Designing a minibinder against SirA

The target is SirA, the sporulation inhibitor of replication protein from the Bacillaceae. The site modelled here spanned a broad helical surface and a neighbouring strand, and was covered by a 70-residue minibinder.

Target sequence: MREYNIYIIKDDVANDYYGLEAKLFQLFEENRRAKGYLKEVTDQQIRFIIKPVAIGSLDKFIRQQLQDVEGYSCMGNKHFIIMDEMNSQSGLYLDREHITLFSEGAYDAEACFFEVLRKFHPYFMAIDFVHKRYGWLRPIKSLEFVQYP

Starting binder sequence: NVEYFYGKDGSVVVEFRTETEEDRQEGVIDGKTAAFQTIYEFLRNRLIRKGSLNDEEQELFNLLQEALAR

All structures and outcomes below are computed predictions, unverified by measurement. Each variant was made by mutating the best design so far and was compared with it.

The Phe16Asp/Phe36Trp variant was predicted to reduce affinity. Binder Phe16, on the second strand, had nestled among target Tyr4, Phe114, Ala126, Arg133 and Tyr134, while Phe36, on the second helix, had met target Leu38 and Val41. The variant could not be placed reliably on SirA. A charged aspartate probably suited that largely aromatic patch poorly, though either mutation could have contributed.

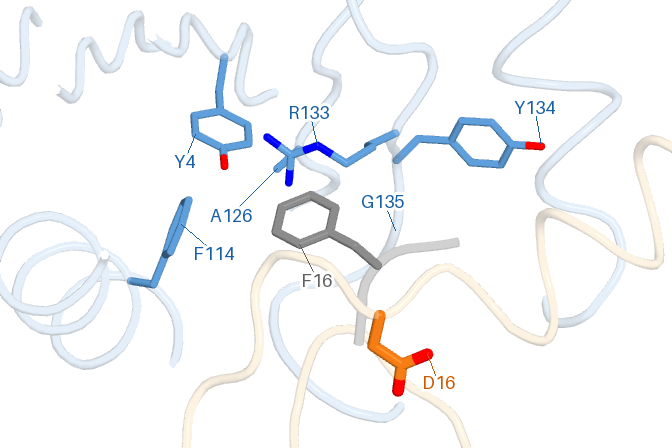
Phe16Asp is shown with the old side chain in gray, the new one in orange, and target residues including Tyr4, Phe114 and Tyr134 in blue. These views use one predicted model apiece and draw its polar contacts as dashes; a bond that most other predictions lack is treated as absent in the text.

Phe16Gln amounted to a predicted downgrade to binding. Glutamine held none of the phenylalanine's contacts steadily, and the binder shifted, losing the salt bridge from its Glu3 to target Arg133 and the contacts of its Phe5 with target Tyr107 and Ala111. Since an uncharged polar residue also fared badly, the ring itself probably anchored this strand.

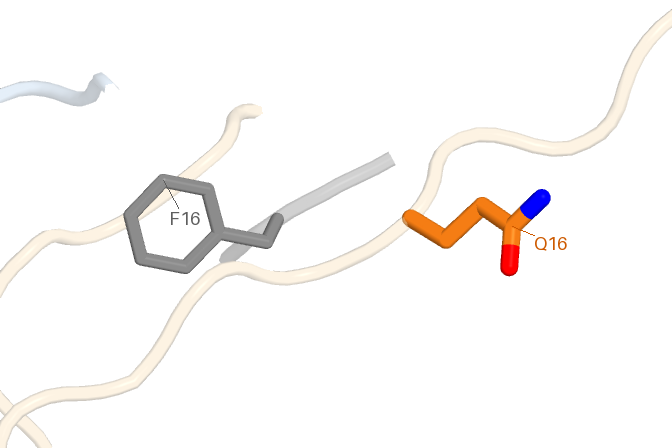
Phe16Gln is shown with the old binder laid onto the new pose.

The predicted affinity class for Val12Pro/Ile29Tyr was essentially unaltered. Both positions lay in binder loops. Val12 had rested against target Pro139, whereas proline only grazed target Arg118, and neither residue at position 29 made lasting contact. These positions appeared peripheral, and the starting design was retained.

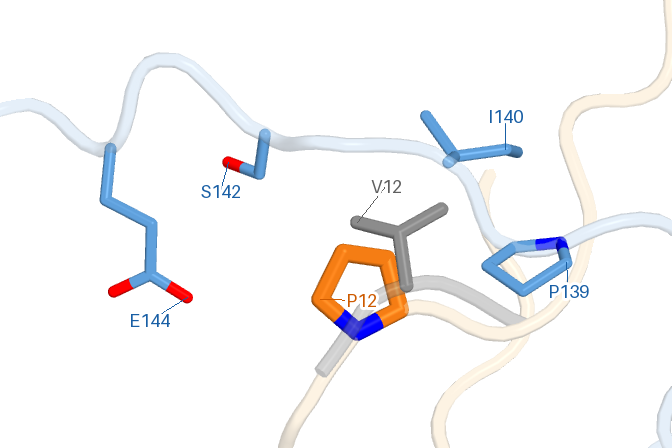
Val12Pro is shown near target Pro139, Ile140, Ser142 and Glu144.

The binder bearing Leu63Phe/Leu64Pro was expected to engage SirA about as tightly as the best design so far. On its third helix, Phe63 preserved the leucine's contacts with target Val41 and Gln44, while Pro64 gave up a contact with target Gln45. Proline usually disturbs helices, but may have been tolerated this near the chain's end. The pair was not kept.

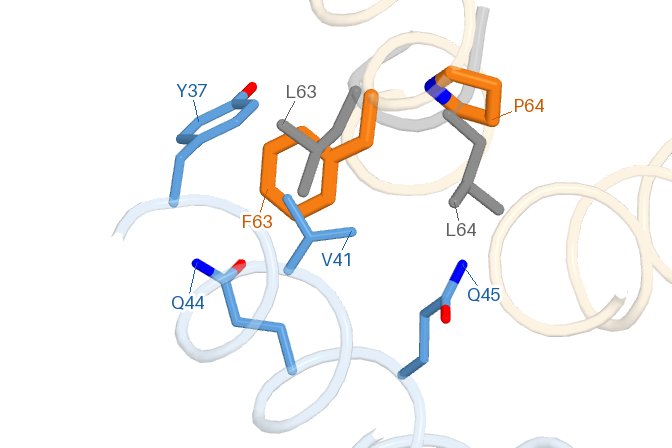
Leu63Phe/Leu64Pro is shown beside target Tyr37, Val41, Gln44 and Gln45.

For Leu60Tyr, the computed call was far worse. Leu60, on the binder's third helix, had fitted against target Gln44, Gln45 and Phe48. No dependable arrangement of the complex emerged with tyrosine, suggesting that its longer, rigid side chain did not fit there.

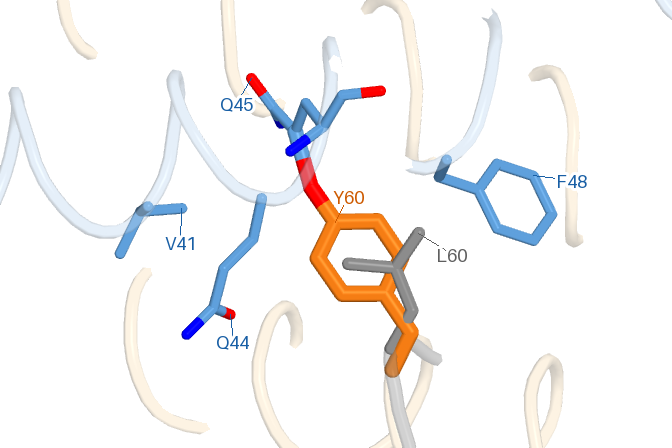
Leu60Tyr is shown with target Val41, Gln44, Gln45 and Phe48.

Once Thr33Pro was made, the binder was predicted to grip SirA far more tightly. Threonine, in the loop before the second helix, had made no stable contact, but proline lay against target Glu30 and Leu38. Nearby, binder Ala35 gained contact with target Leu27, and binder Phe36 with target Tyr37. Proline offers a nonpolar ring and restricts the backbone, so it may have both added packing and steadied the loop. This became the best design so far.

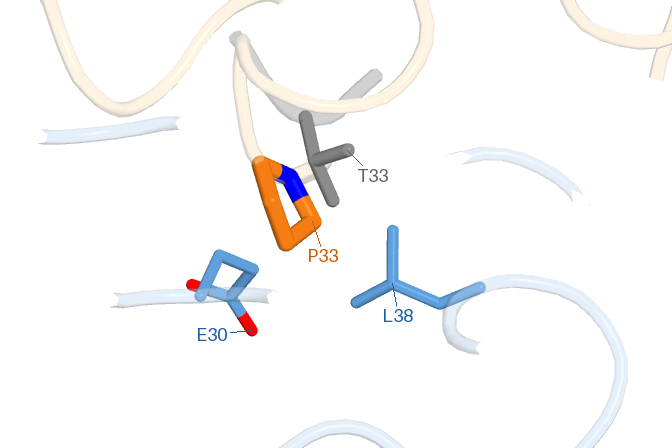
Thr33Pro is shown beside target Glu30 and Leu38.

On this new background, Leu60Tyr was a strongly affinity-reducing mutation in the model. Tyrosine touched target Gln44 and Phe48 and hydrogen-bonded to the Gln44 backbone, but lacked leucine's contact with target Gln45. Binder Ala35 also lost its backbone hydrogen bond to that glutamine. The new bond apparently could not make up for a poorer fit.

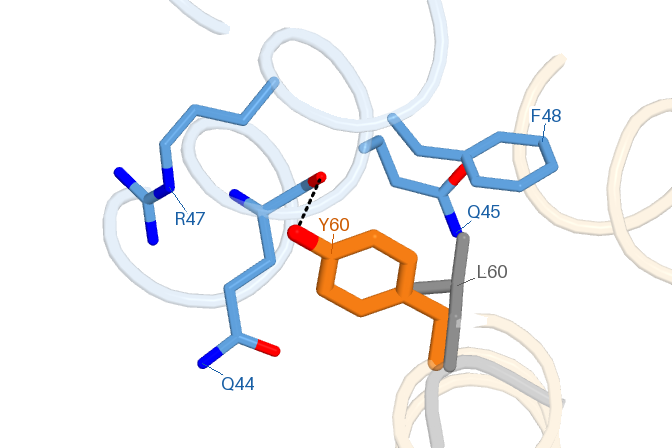
Leu60Tyr is shown with target Gln44, Gln45, Arg47 and Phe48.

Phe5Ile/Phe36Leu came out as a predicted upgrade to binding. On the binder's first strand, Ile5 kept contact with target Tyr107 and Ala111 but no longer reached Glu110 or Phe114. Binder Leu36 stayed against target Leu38 and Val41, giving up contact with Tyr37 and a backbone hydrogen bond to Gln45. The contacts did not explain the gain, and neither mutation could be credited alone. Both were carried forward with Pro33.

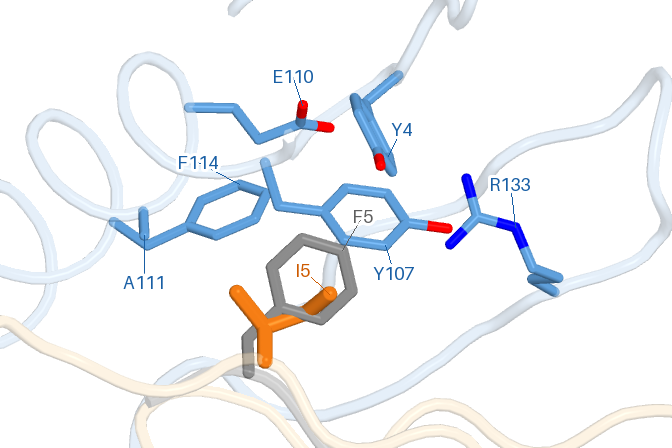
Phe5Ile is shown among target residues including Tyr107, Glu110, Ala111 and Phe114.

Modelled affinity for Gln37Asn was compromised. Gln37, on the binder's second helix, had only brushed target Gln45, and the shorter asparagine made no persistent contact. Neighbouring binder Thr38 lost touch with target Leu27. Asparagine favors helices less than glutamine does, so the cost may have been indirect.

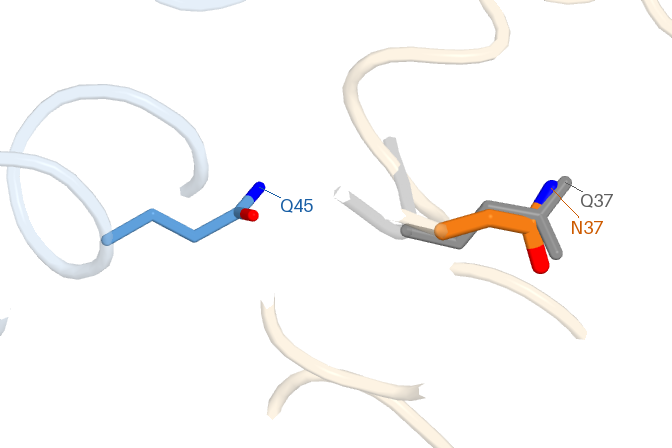
Gln37Asn is shown near target Gln45.

The binder bearing Phe42Met/Leu43Met was predicted to engage SirA less tightly than the best design so far. On its second helix, Met42 retained contact with target Asp16, Tyr17 and Phe48 but missed Asp12 and Val13, which the ring had covered. Met43 met target Phe48 just as leucine had. The lost aromatic surface was a plausible cause, although the mutations were not tested separately.

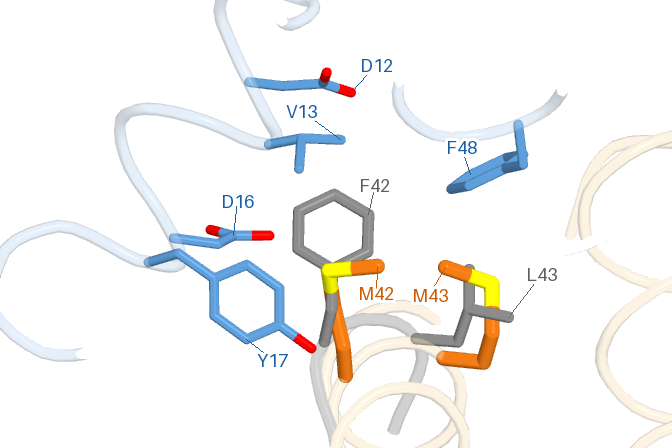
Phe42Met/Leu43Met is shown with target Asp12, Val13, Asp16, Tyr17 and Phe48.

For Arg49Ser, the computed call was no appreciable difference. Arg49, on the binder's second helix, had formed a salt bridge with target Asp16 in the starting design, but hardly reached it in the best design so far. Serine made no lasting contact, so there was probably little to lose. It was not adopted.

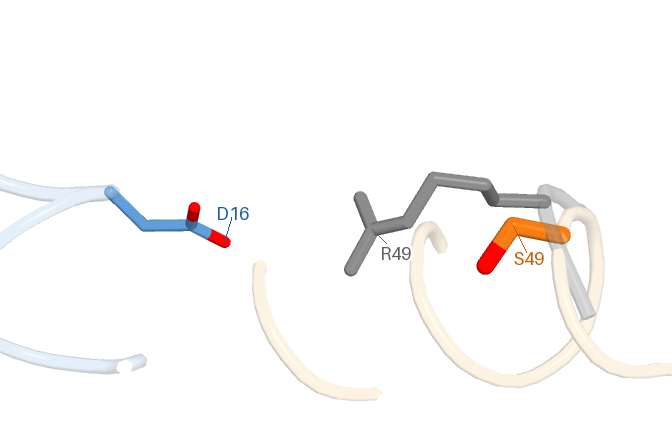
Arg49Ser is shown near target Asp16.

With Leu63Ile/Leu64Arg in place, the binder was expected to grip SirA far more loosely. Position 63 traded target Gln44 for Val41, and Arg64 lost the leucine's contact with target Gln45. Backbone hydrogen bonds linking binder Ala35 and Ile39 to Gln45 also disappeared. Because Pro64 had earlier shed the same leucine contact without evident cost, this wider disturbance seemed the likelier explanation.

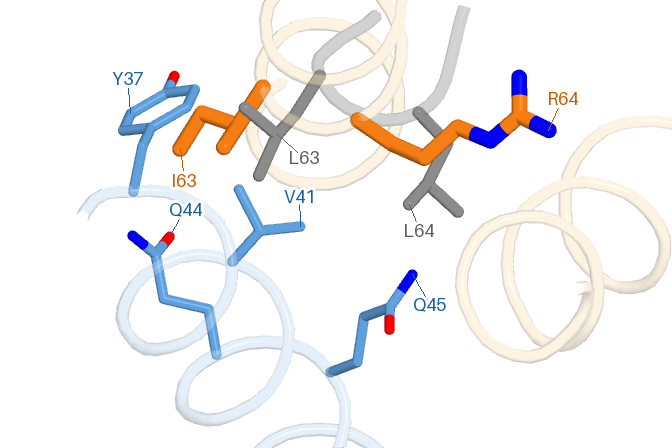
Leu63Ile/Leu64Arg is shown beside target Tyr37, Val41, Gln44 and Gln45.

Leu60Tyr, now alongside Ile5 and Leu36, was again predicted to reduce affinity sharply. Tyrosine kept target Gln44 and Phe48 but missed Gln45, while binder Thr38 parted from target Lys23 and Leu27. The same outcome on different backgrounds pointed to a local mismatch in shape.

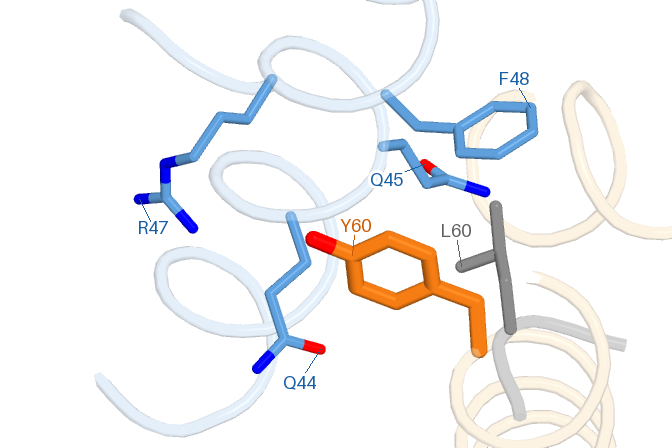
Leu60Tyr is shown against target Gln44, Gln45, Arg47 and Phe48.

Leu63Ser counted as a downgrade to predicted binding. Serine replaced leucine's packing against target Gln44 with a hydrogen bond. Binder Glu56 also lost contact with target Phe48, and binder Thr38 with target Lys23 and Leu27. An exposed hydrogen bond competes with water, and it was probably worth less here than nonpolar bulk.

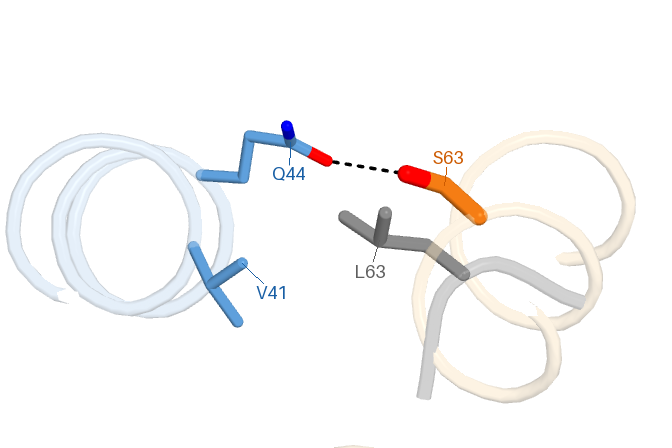
Leu63Ser is shown beside target Val41 and Gln44.

The predicted affinity class for Glu3Arg/Arg24Leu was severely compromised. On the binder's first strand, Arg3 kept a hydrogen bond to target Tyr107 but replaced the salt bridge to target Arg133 with neighbouring positive charges. On the first helix, Leu24 met target Phe25, Gln26, Glu29 and Lys132, where arginine had only skimmed Gln26. Repulsion may have outweighed the added packing, though neither mutation was isolated.

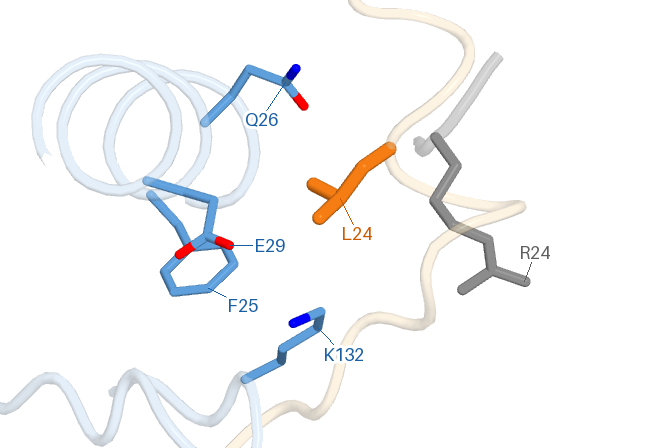
Arg24Leu is shown with target Phe25, Gln26, Glu29 and Lys132.

The binder bearing Ile39Trp/Arg46Glu engaged SirA far less tightly in the model. Ile39, on its second helix, had sat against target Tyr17, Gln45, Phe48 and Ile49. Tryptophan reached further, to target Val13, Leu24 and Leu27, but lost Phe48 and the backbone hydrogen bond to Gln45. Along the same helix, Glu46 abolished the salt bridge to target Asp12. Crowding, charge reversal or both could have been responsible.

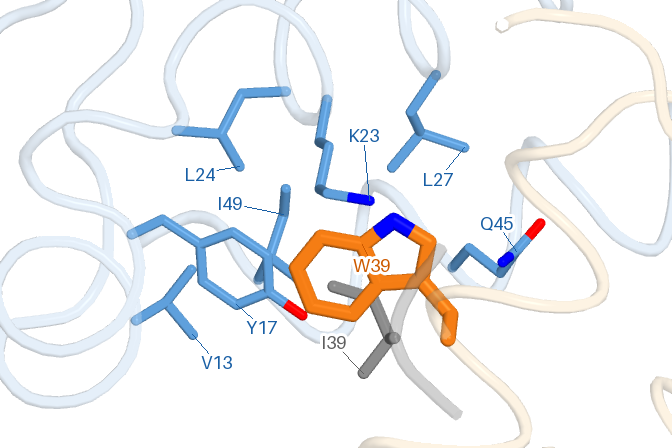
Ile39Trp is shown among target residues including Val13, Tyr17, Leu27, Gln45 and Ile49.

Once Pro33Asn/Ile39Tyr was made, the binder's predicted grip was far looser. Asn33 hydrogen-bonded to target Glu30 but lacked proline's contact with target Leu38. Tyr39, like tryptophan, lost target Phe48 and the backbone hydrogen bond to Gln45. Removing the helpful proline and enlarging position 39 were both plausible costs.

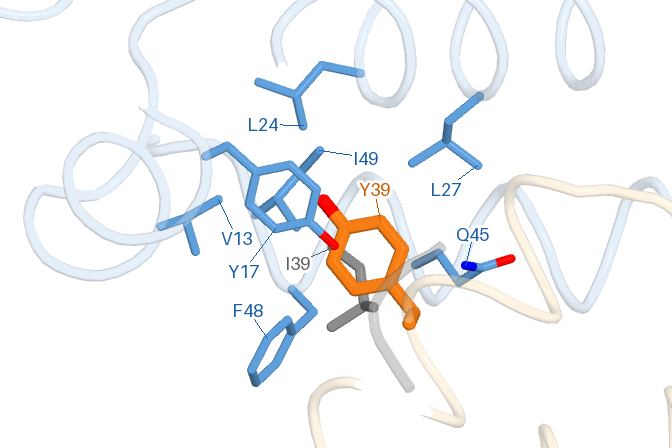
Ile39Tyr is shown among target residues including Tyr17, Gln45, Phe48 and Ile49.

The best design overall carried Phe5Ile/Thr33Pro/Phe36Leu. It was predicted to bind far better than the starting design, with a confidently modelled interface.

Final binder sequence: NVEYIYGKDGSVVVEFRTETEEDRQEGVIDGKPAALQTIYEFLRNRLIRKGSLNDEEQELFNLLQEALAR

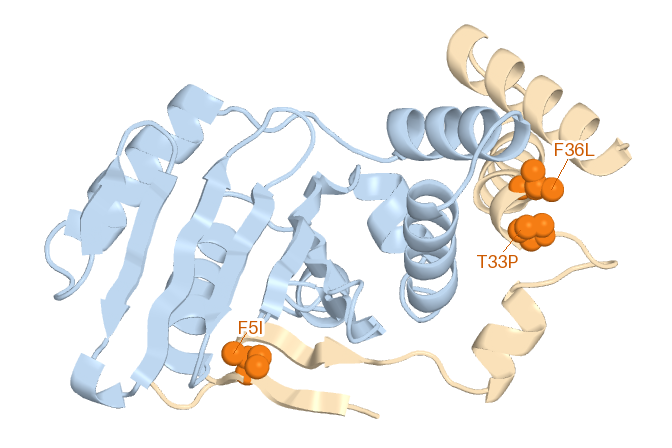
The final complex is shown with SirA in pale blue, the binder in pale orange, and the side chains that differ from the start as orange spheres.

Along SirA's strand, the predictions favored an aromatic binder Phe16 against target Tyr4, Phe114 and Tyr134. On the helical surface they favored binder Pro33 against target Glu30 and Leu38, leucine at 60 against target Gln45 and Phe48, glutamine over asparagine at 37, and leucine or phenylalanine at 63. Paired mutations gave less direct support to binder Ile5, Leu36, Ile39 and aromatic Phe42, and to an acidic Glu3 facing target Arg133 and a basic Arg46 facing target Asp12. Binder positions 12, 29 and 49 seemed to matter little.

The predictions disfavored polar residues at binder position 16, tyrosine at 60 and serine at 63, as well as the variants with large aromatics at 39, reversed charges at 3 or 46, or Leu63Ile/Leu64Arg. Several of the poorest variants gained new contacts while disturbing those around target Gln45, so an added contact was best judged together with what it displaced.